Side-chain preferences of a nanobody modelled against an Advenella C-lysozyme inhibitor

The target was the C-lysozyme inhibitor of Advenella, or possibly one domain of it. The site consisted largely of loops, with adjoining strand and helix residues, and combined nonpolar, polar and charged side chains.

Target sequence: MLAAAISFVTATVSHAADIYPADLAKQDANIARAFSDLAGKLKKKHAWVRKFGVTTPTEDITVGSTSYVRLSGCKPHDCPSEKYVVFISKSDYKAVGAFVVNRLDNGANPTRSDIYWLRQPDTEQMAVLASSLFQ

Starting nanobody (VHH) sequence: EVQLVESGGGLVQAGGSLRLSCAASGFDFDYFEMGWYRQAPGKQRVVVASIANDGDAWYPDSVKGRFTISRDNAKNTVYLQMNSLKPEDTAVYYCAKFDFFLIRYTHWGQGTQVTVSS

Structure prediction before any mutation:
């Protein structure tokens, strides 16, 4: 039965690879609440974020000594223009995030990026959020 | 391997209708934005519809009101209903899969020919 304890560690890695933001929010009401509260900081014209947008699978990430789940998405039909990255703590469900609005040239390349920090990330969190936002 | 297979093209008189289908496989279809593009002879490939994973749709003005994109996530299929067809709609129509990391459509089907006679 010692393998069972090891198994649920491996299950967390498996779930991170296969679970999208909307599905995770359906499975975990605390994630749904944390994300909804953070998305609510955005102006009405960015309301698409409340429905997650076009997303990639959630990812487990560590910043300093804190474990987070990473949620990321972009604006449907207009992904180059608006994107978000959100880290939600797995222990207390506190969340921080970054939202970017890009001004684009004719080739859909950003010429200006306006970053909005959500729930006041610290400097270390900002560095990792920015790295994830501009991948 | 990502595969997109279009069907439903053909010859139709102006004012008529066609319904295109795109069977998708090799990826988690439910989570991806999908699109329809067309390419007329000697022209660049241009978007005619896109659909988010939740069914929200977008159209350029040239087809808005005449074309409807839809998806059936249970069948891994994207559809394009084309009504009030015009000769200028004559083109090869392509189904396409959006890539979040490259921020563009990266996978394409073989295309299906639509010919609208006057």
């Amino acid at each position: 039965m010692l393998a069972a304890a090891i198994s649920f560690v491996t299950a967390t890695v498996s779930h991170a690879a296969d679970i999208y933001p909307a599905d995770l929010a359906k499975q975990d009401a605390n994630i749904a609440r944390a994300f909804s509260d953070l998305a609510g900081k955005l102006k009405k014209k960015h309301a698409w974020v409340r429905k997650f947008g076009v997303t990639t699978p959630t990812e487990d990430i560590t910043v300093g000594s804190t474990s987070y789940v990473r949620l990321s998405g972009c604006k449907p039909h207009d992904c180059p223009s608006e994107k978000y990255v959100v880290f939600i703590s797995k222990s207390d469900y506190k969340a921080v995030g970054a939202f970017v609005v890009n001004r684009l040239d004719n080739g859909a390349n950003p010429t200006r990026s306006d970053i909005y920090w959500l729930r006041q990330p610290d400097t270390e969190q900002m560095a990792v959020l920015a790295s994830s936002l501009f991948q | 391997e990502v595969q997109l297979v279009e069907s439903g093209g053909g010859l139709v008189q102006a004012g008529g209708s066609l319904r295109l289908s795109c069977a998708a496989s090799g990826f988690d279809f439910d989570y991806f934005e999908m699109g329809w593009y067309r390419q007329a002879p000697g022209k660049q490939r241009v978007v005619v519809a896109s659909i988010a994973n939740d069914g929200d749709a977008w159209y350029p003005d040239s087809v808005k009101g005449r074309f409807t994109i839809s998806r059936d996530n249970a069948k891994n299929t994207v559809y394009l209903q084309m009504n009030s067809l015009k000769p200028e709609d004559t083109a090869v129509y392509y189904c396409a899969k959006f890539d979040f990391f490259l921020i563009r459509y990266t996978h394409w089907g073989q295309g299906t020919q639509v010919t609208v006679s006057s």

Residues were numbered sequentially along each chain, without an antibody numbering scheme. Initially, the binder's first complementarity-determining region (CDR1) met target Tyr20, Asp23, Val54 and His77, CDR2 also met His77, and CDR3 covered a patch that included Val54, Thr56, Cys74, Cys79 and Pro80. All structures and effects described here were computed, and none was confirmed by experiment. Each mutant was made from, and compared with, the best design so far, called the working design, which changed only where stated.

1. The first mutant carried phenylalanine in place of Tyr31, a CDR1 residue that lay against target Tyr20 and Asp23 and hydrogen-bonded to the latter. The modelled interface deteriorated sharply, and the binder could not be placed reliably. Since phenylalanine lacks only the hydroxyl, the bond to Asp23 was probably important.

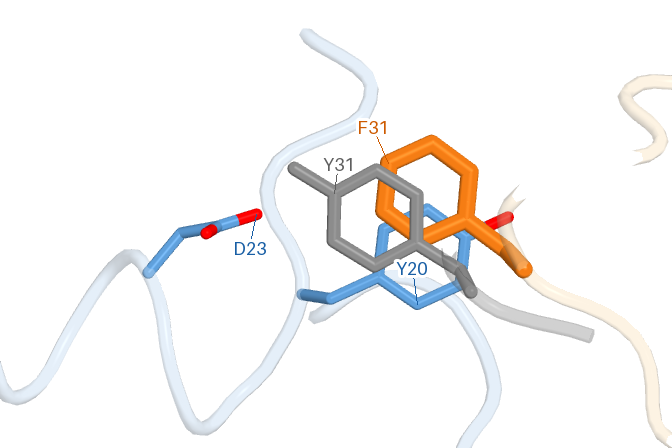
Phenylalanine (new side chain, orange) in place of binder Tyr31 (old side chain, gray), with target Tyr20 and Asp23 (blue). In every panel, a dashed line is a polar contact in that particular model; the discussion ignores those that don't recur across predictions.

2. Tyrosine was put in place of Trp58, which rested on target His77 from CDR2. Predicted binding was essentially unchanged. Tyrosine kept the contact, suggesting that the larger ring was unnecessary.

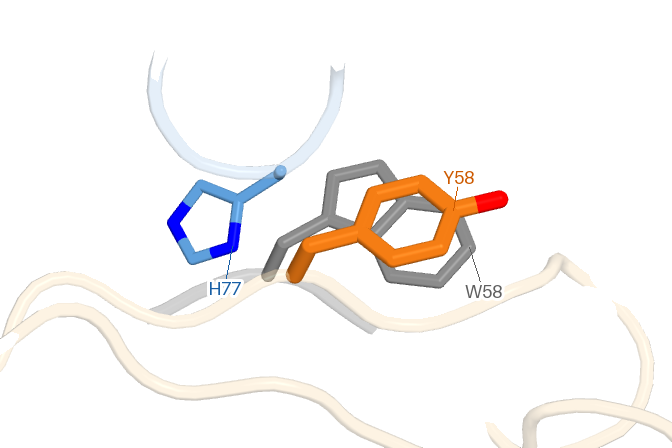
Tyrosine in place of binder Trp58, beside target His77.

3. Alanine was tried in place of Ser50, a CDR2 hydrogen-bond partner of target His77. This mutant was predicted to bind far more weakly. No dependable arrangement of the complex emerged, and the serine hydroxyl may therefore have helped anchor the histidine.

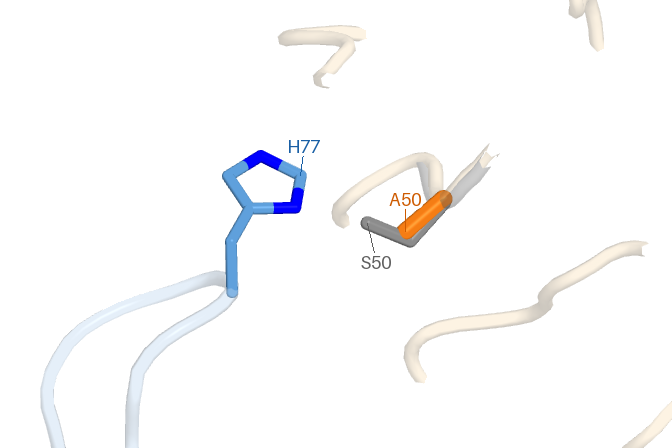
Alanine in place of binder Ser50, overlaid on the earlier pose with target His77.

4. In CDR3, lysine stood in place of Ile103, which had contacted target Cys79 and Pro80. The predicted effect was positive, and the edit entered the working design. Lysine retained both contacts and hydrogen-bonded to the backbone of target Gln135, while binder Phe100 gained contact with target Thr55. These additions apparently outweighed the nearby like charge of target Lys83.

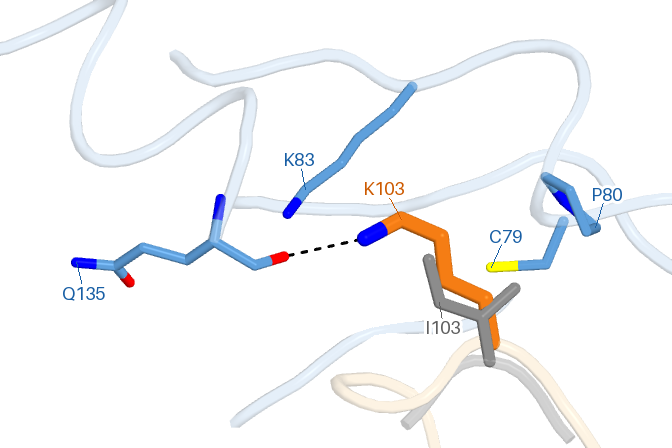
Lysine in place of binder Ile103, with target Cys79, Pro80, Lys83 and Gln135.

5. Tyrosine was introduced in place of Asp28, a CDR1 residue near the similarly charged target Asp18. The edit was predicted to be severely damaging. The binder's position became uncertain, leaving no contacts to explain why removing a possible repulsion cost so much.

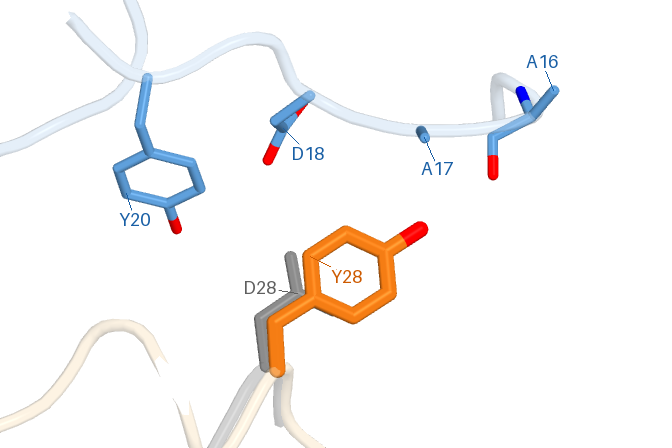
Tyrosine in place of binder Asp28, overlaid on the earlier pose with target Ala16, Ala17, Asp18 and Tyr20.

6. This mutant had lysine in place of Ser50, again altering the residue hydrogen-bonded to target His77. Predicted binding was much weaker, with no trustworthy orientation for the binder. Together with the alanine result, this suggested a need for a side chain both small and polar.

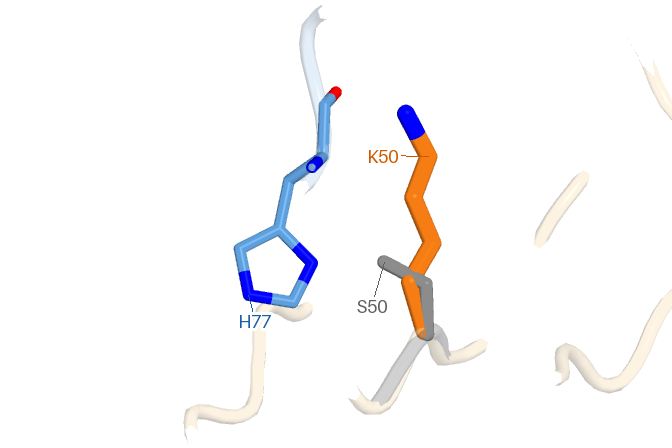
Lysine in place of binder Ser50, overlaid on the earlier pose with target His77.

7. Valine was tested in place of Phe100, whose CDR3 ring spanned target Val54 to Thr56, Ser72 to Cys74, and Lys83. The edit was predicted to be tolerated, without a gain. Valine reached only Val54, Thr56 and Cys74, so covering this central patch may have been sufficient.

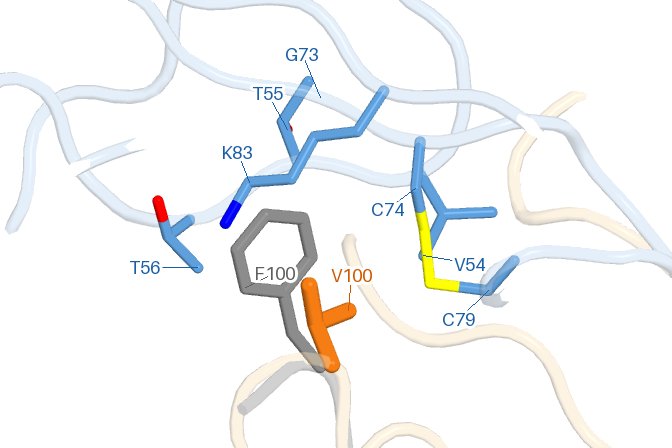
Valine in place of binder Phe100, with target Val54, Thr55, Thr56, Gly73, Cys74, Cys79 and Lys83.

8. Glutamate was put in place of Lys103, which touched target Cys79 and Pro80, bonded to the Gln135 backbone and lay near Lys83. The modelled interface improved, and this mutant became the working design. Glutamate kept the Pro80 contact and formed a salt bridge with Lys83. Turning repulsion into attraction probably more than repaid the lost Cys79 and Gln135 contacts, and that between binder Phe100 and target Lys83.

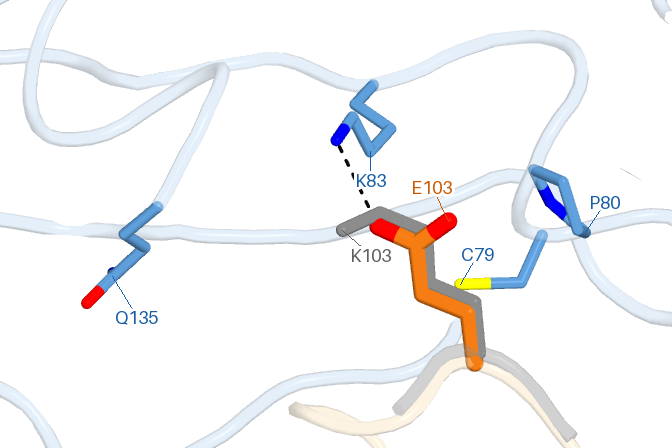
Glutamate in place of binder Lys103, with target Cys79, Pro80, Lys83 and Gln135.

9. Arginine was tried in place of Asp28, which at this stage only grazed target Tyr20. The predicted effect was neutral. Arginine lay against Tyr20, hydrogen-bonded to the backbone of target Asp18 and formed a salt bridge with target Asp23. The contacts did not explain why these additions brought no benefit.

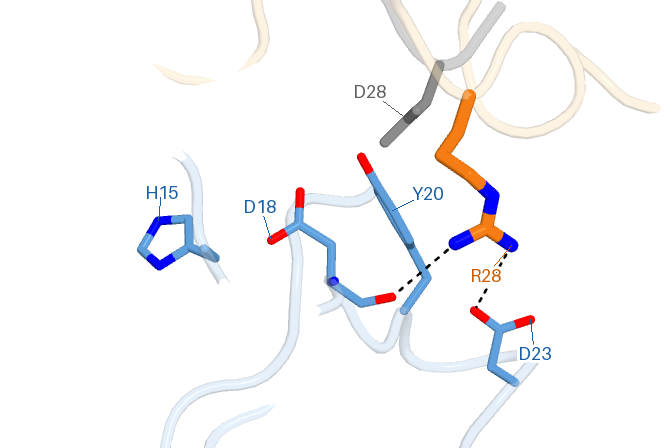
Arginine in place of binder Asp28, with target His15, Asp18, Tyr20 and Asp23.

10. In CDR2, proline stood in place of Asn53, which had made marginal contact with target Gly53. The mutant was predicted to bind more tightly and was carried forward. Proline only brushed target Gly53 and Val54, but binder Ala52 now met target Pro76, and binder Asp28 met target Tyr20. By restricting the backbone, proline may have held the loop in a better-fitting shape.

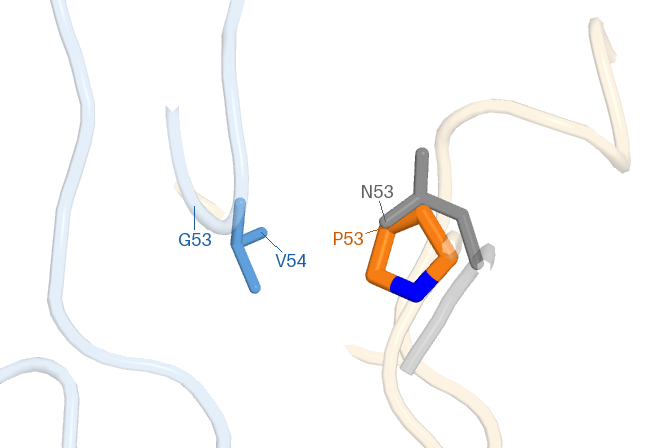
Proline in place of binder Asn53, with target Gly53 and Val54.

11. Valine was introduced in place of Phe29, a CDR1 residue with no persistent target contact. Predicted binding was stronger, and the edit was retained. Valine likewise made no lasting contact, while binder Asp28 lost its proximity to target Asp18 and its contact with Tyr20. A loop adjustment that eased repulsion was possible, but the contacts gave no direct explanation.

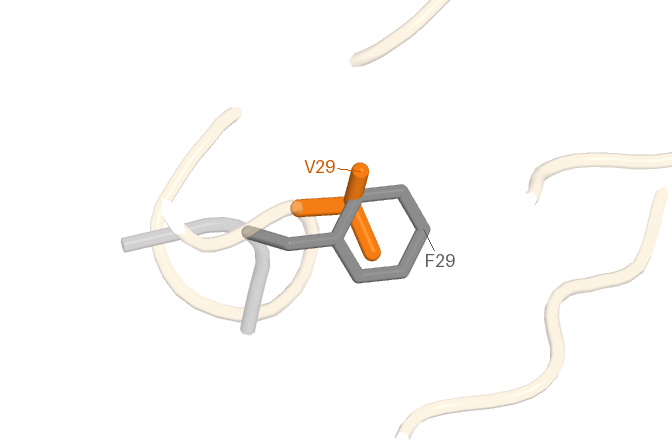
Valine in place of binder Phe29, with no target residue near enough to be drawn.

12. Asparagine was tested in place of Phe101, which leaned on target Thr56 from CDR3. The modelled interface neither improved nor deteriorated appreciably. Asparagine had no consistent partner, implying that the ring's contact had contributed little.

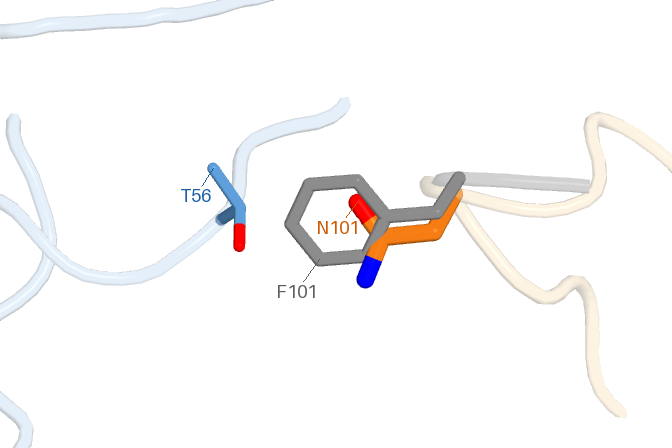
Asparagine in place of binder Phe101, beside target Thr56.

13. This mutant carried aspartate in place of Glu33, a CDR1 residue that touched target Val54 and hydrogen-bonded to the His77 backbone. The predicted effect was negative. Aspartate preserved both interactions and also reached target Pro76, so lost contacts were no explanation. The shorter side chain perhaps made the bond with poorer geometry.

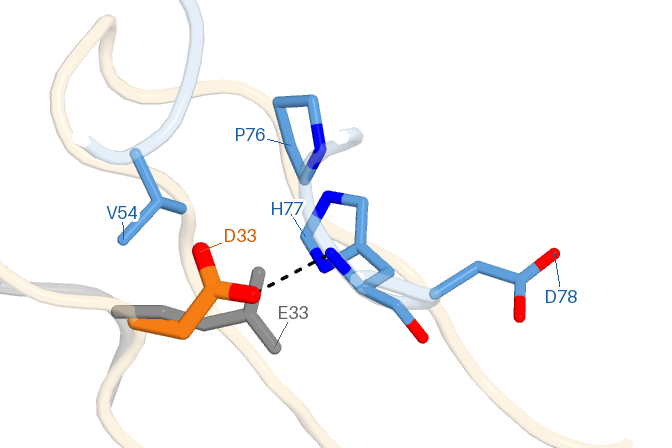
Aspartate in place of binder Glu33, with target Val54, Pro76, His77 and Asp78.

14. Serine was put in place of Pro53, which by now sat against target Val54. The modelled interface deteriorated greatly. Serine exchanged that contact for a hydrogen bond to the backbone of target Gly53. As proline also outperformed asparagine, its rigidity and nonpolar ring probably mattered more than hydrogen bonding here.

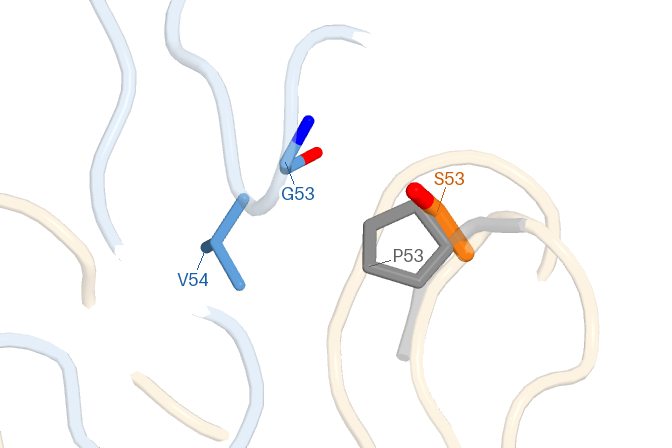
Serine in place of binder Pro53, with target Gly53 and Val54.

15. Threonine was tried in place of Ala57, a CDR2 residue just within reach of target His77. Predicted binding stayed about the same. Threonine's contact was equally faint, consistent with a peripheral position.

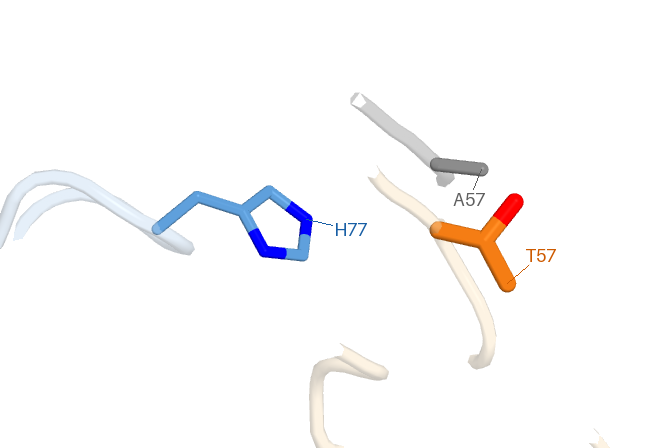
Threonine in place of binder Ala57, near target His77.

16. Tryptophan stood in place of Tyr31, which still contacted target Tyr20 and hydrogen-bonded to Asp23. The edit was predicted to be highly damaging. Tryptophan lay against both residues but lacked the hydrogen bond. As with phenylalanine, an aromatic ring without the hydroxyl appeared insufficient.

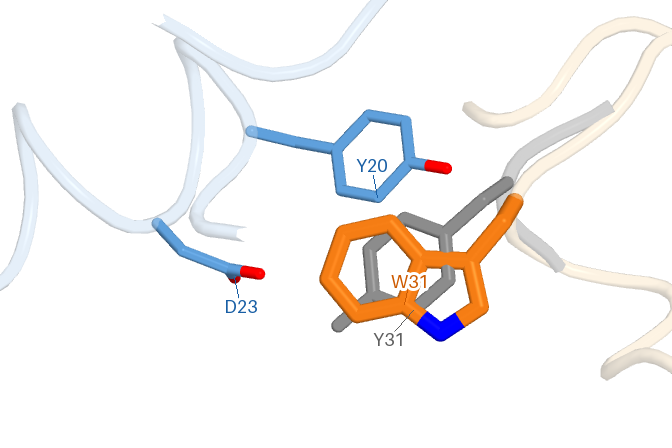
Tryptophan in place of binder Tyr31, with target Tyr20 and Asp23.

17. Serine was introduced in place of Trp58, whose ring rested on target His77. The predicted effect was negligible. Even serine maintained contact with His77, which, alongside the tyrosine result, suggested that neither bulk nor aromaticity was required.

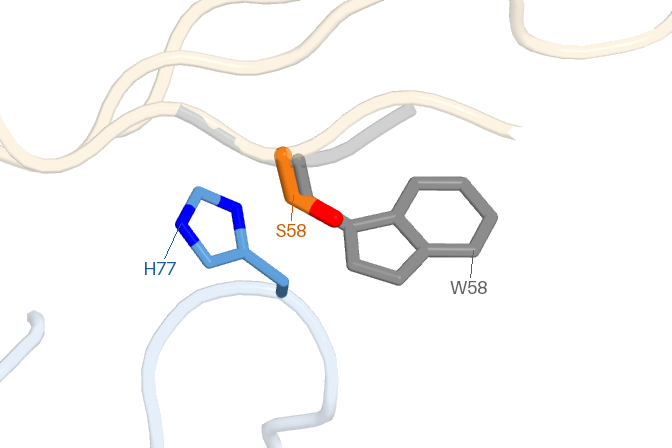
Serine in place of binder Trp58, beside target His77.

The best design overall was mutant 11, with valine in place of Phe29, proline in place of Asn53 and glutamate in place of Ile103. Its interface was modelled with confidence, and it was predicted to bind far more tightly than the starting nanobody.

Final sequence: EVQLVESGGGLVQAGGSLRLSCAASGFDVDYFEMGWYRQAPGKQRVVVASIAPDGDAWYPDSVKGRFTISRDNAKNTVYLQMNSLKPEDTAVYYCAKFDFFLERYTHWGQGTQVTVSS

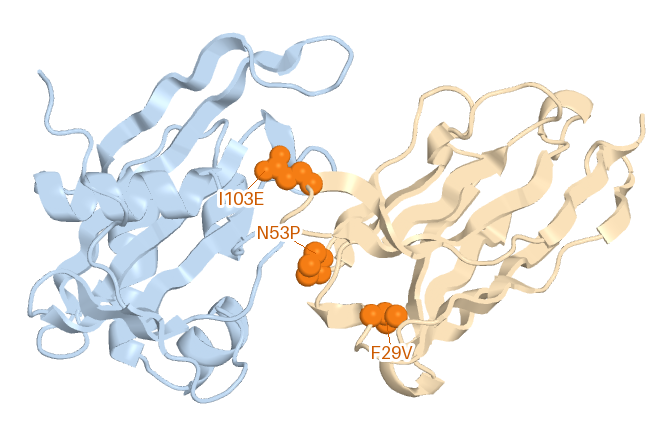
The whole final complex, with the target in pale blue, the binder in pale orange and side chains differing from the start as orange spheres.

The predictions favored a binder with precisely placed polar groups: Tyr31 for target Asp23, Ser50 for target His77, and the full reach of Glu33 for that histidine's backbone. Binder Asp56 also bonded to His77, and binder Phe98 lay on target Cys79, but neither was varied. The models further preferred proline at binder position 53 beside target Val54, an acidic side chain at 103 opposite target Lys83, and valine over phenylalanine at 29. Large aromatic rings at binder positions 58, 100 and 101 were individually dispensable. On the binder, the predictions argued against removing the hydroxyl at 31 or 50, shortening Glu33, or placing serine at 53 or tyrosine at 28.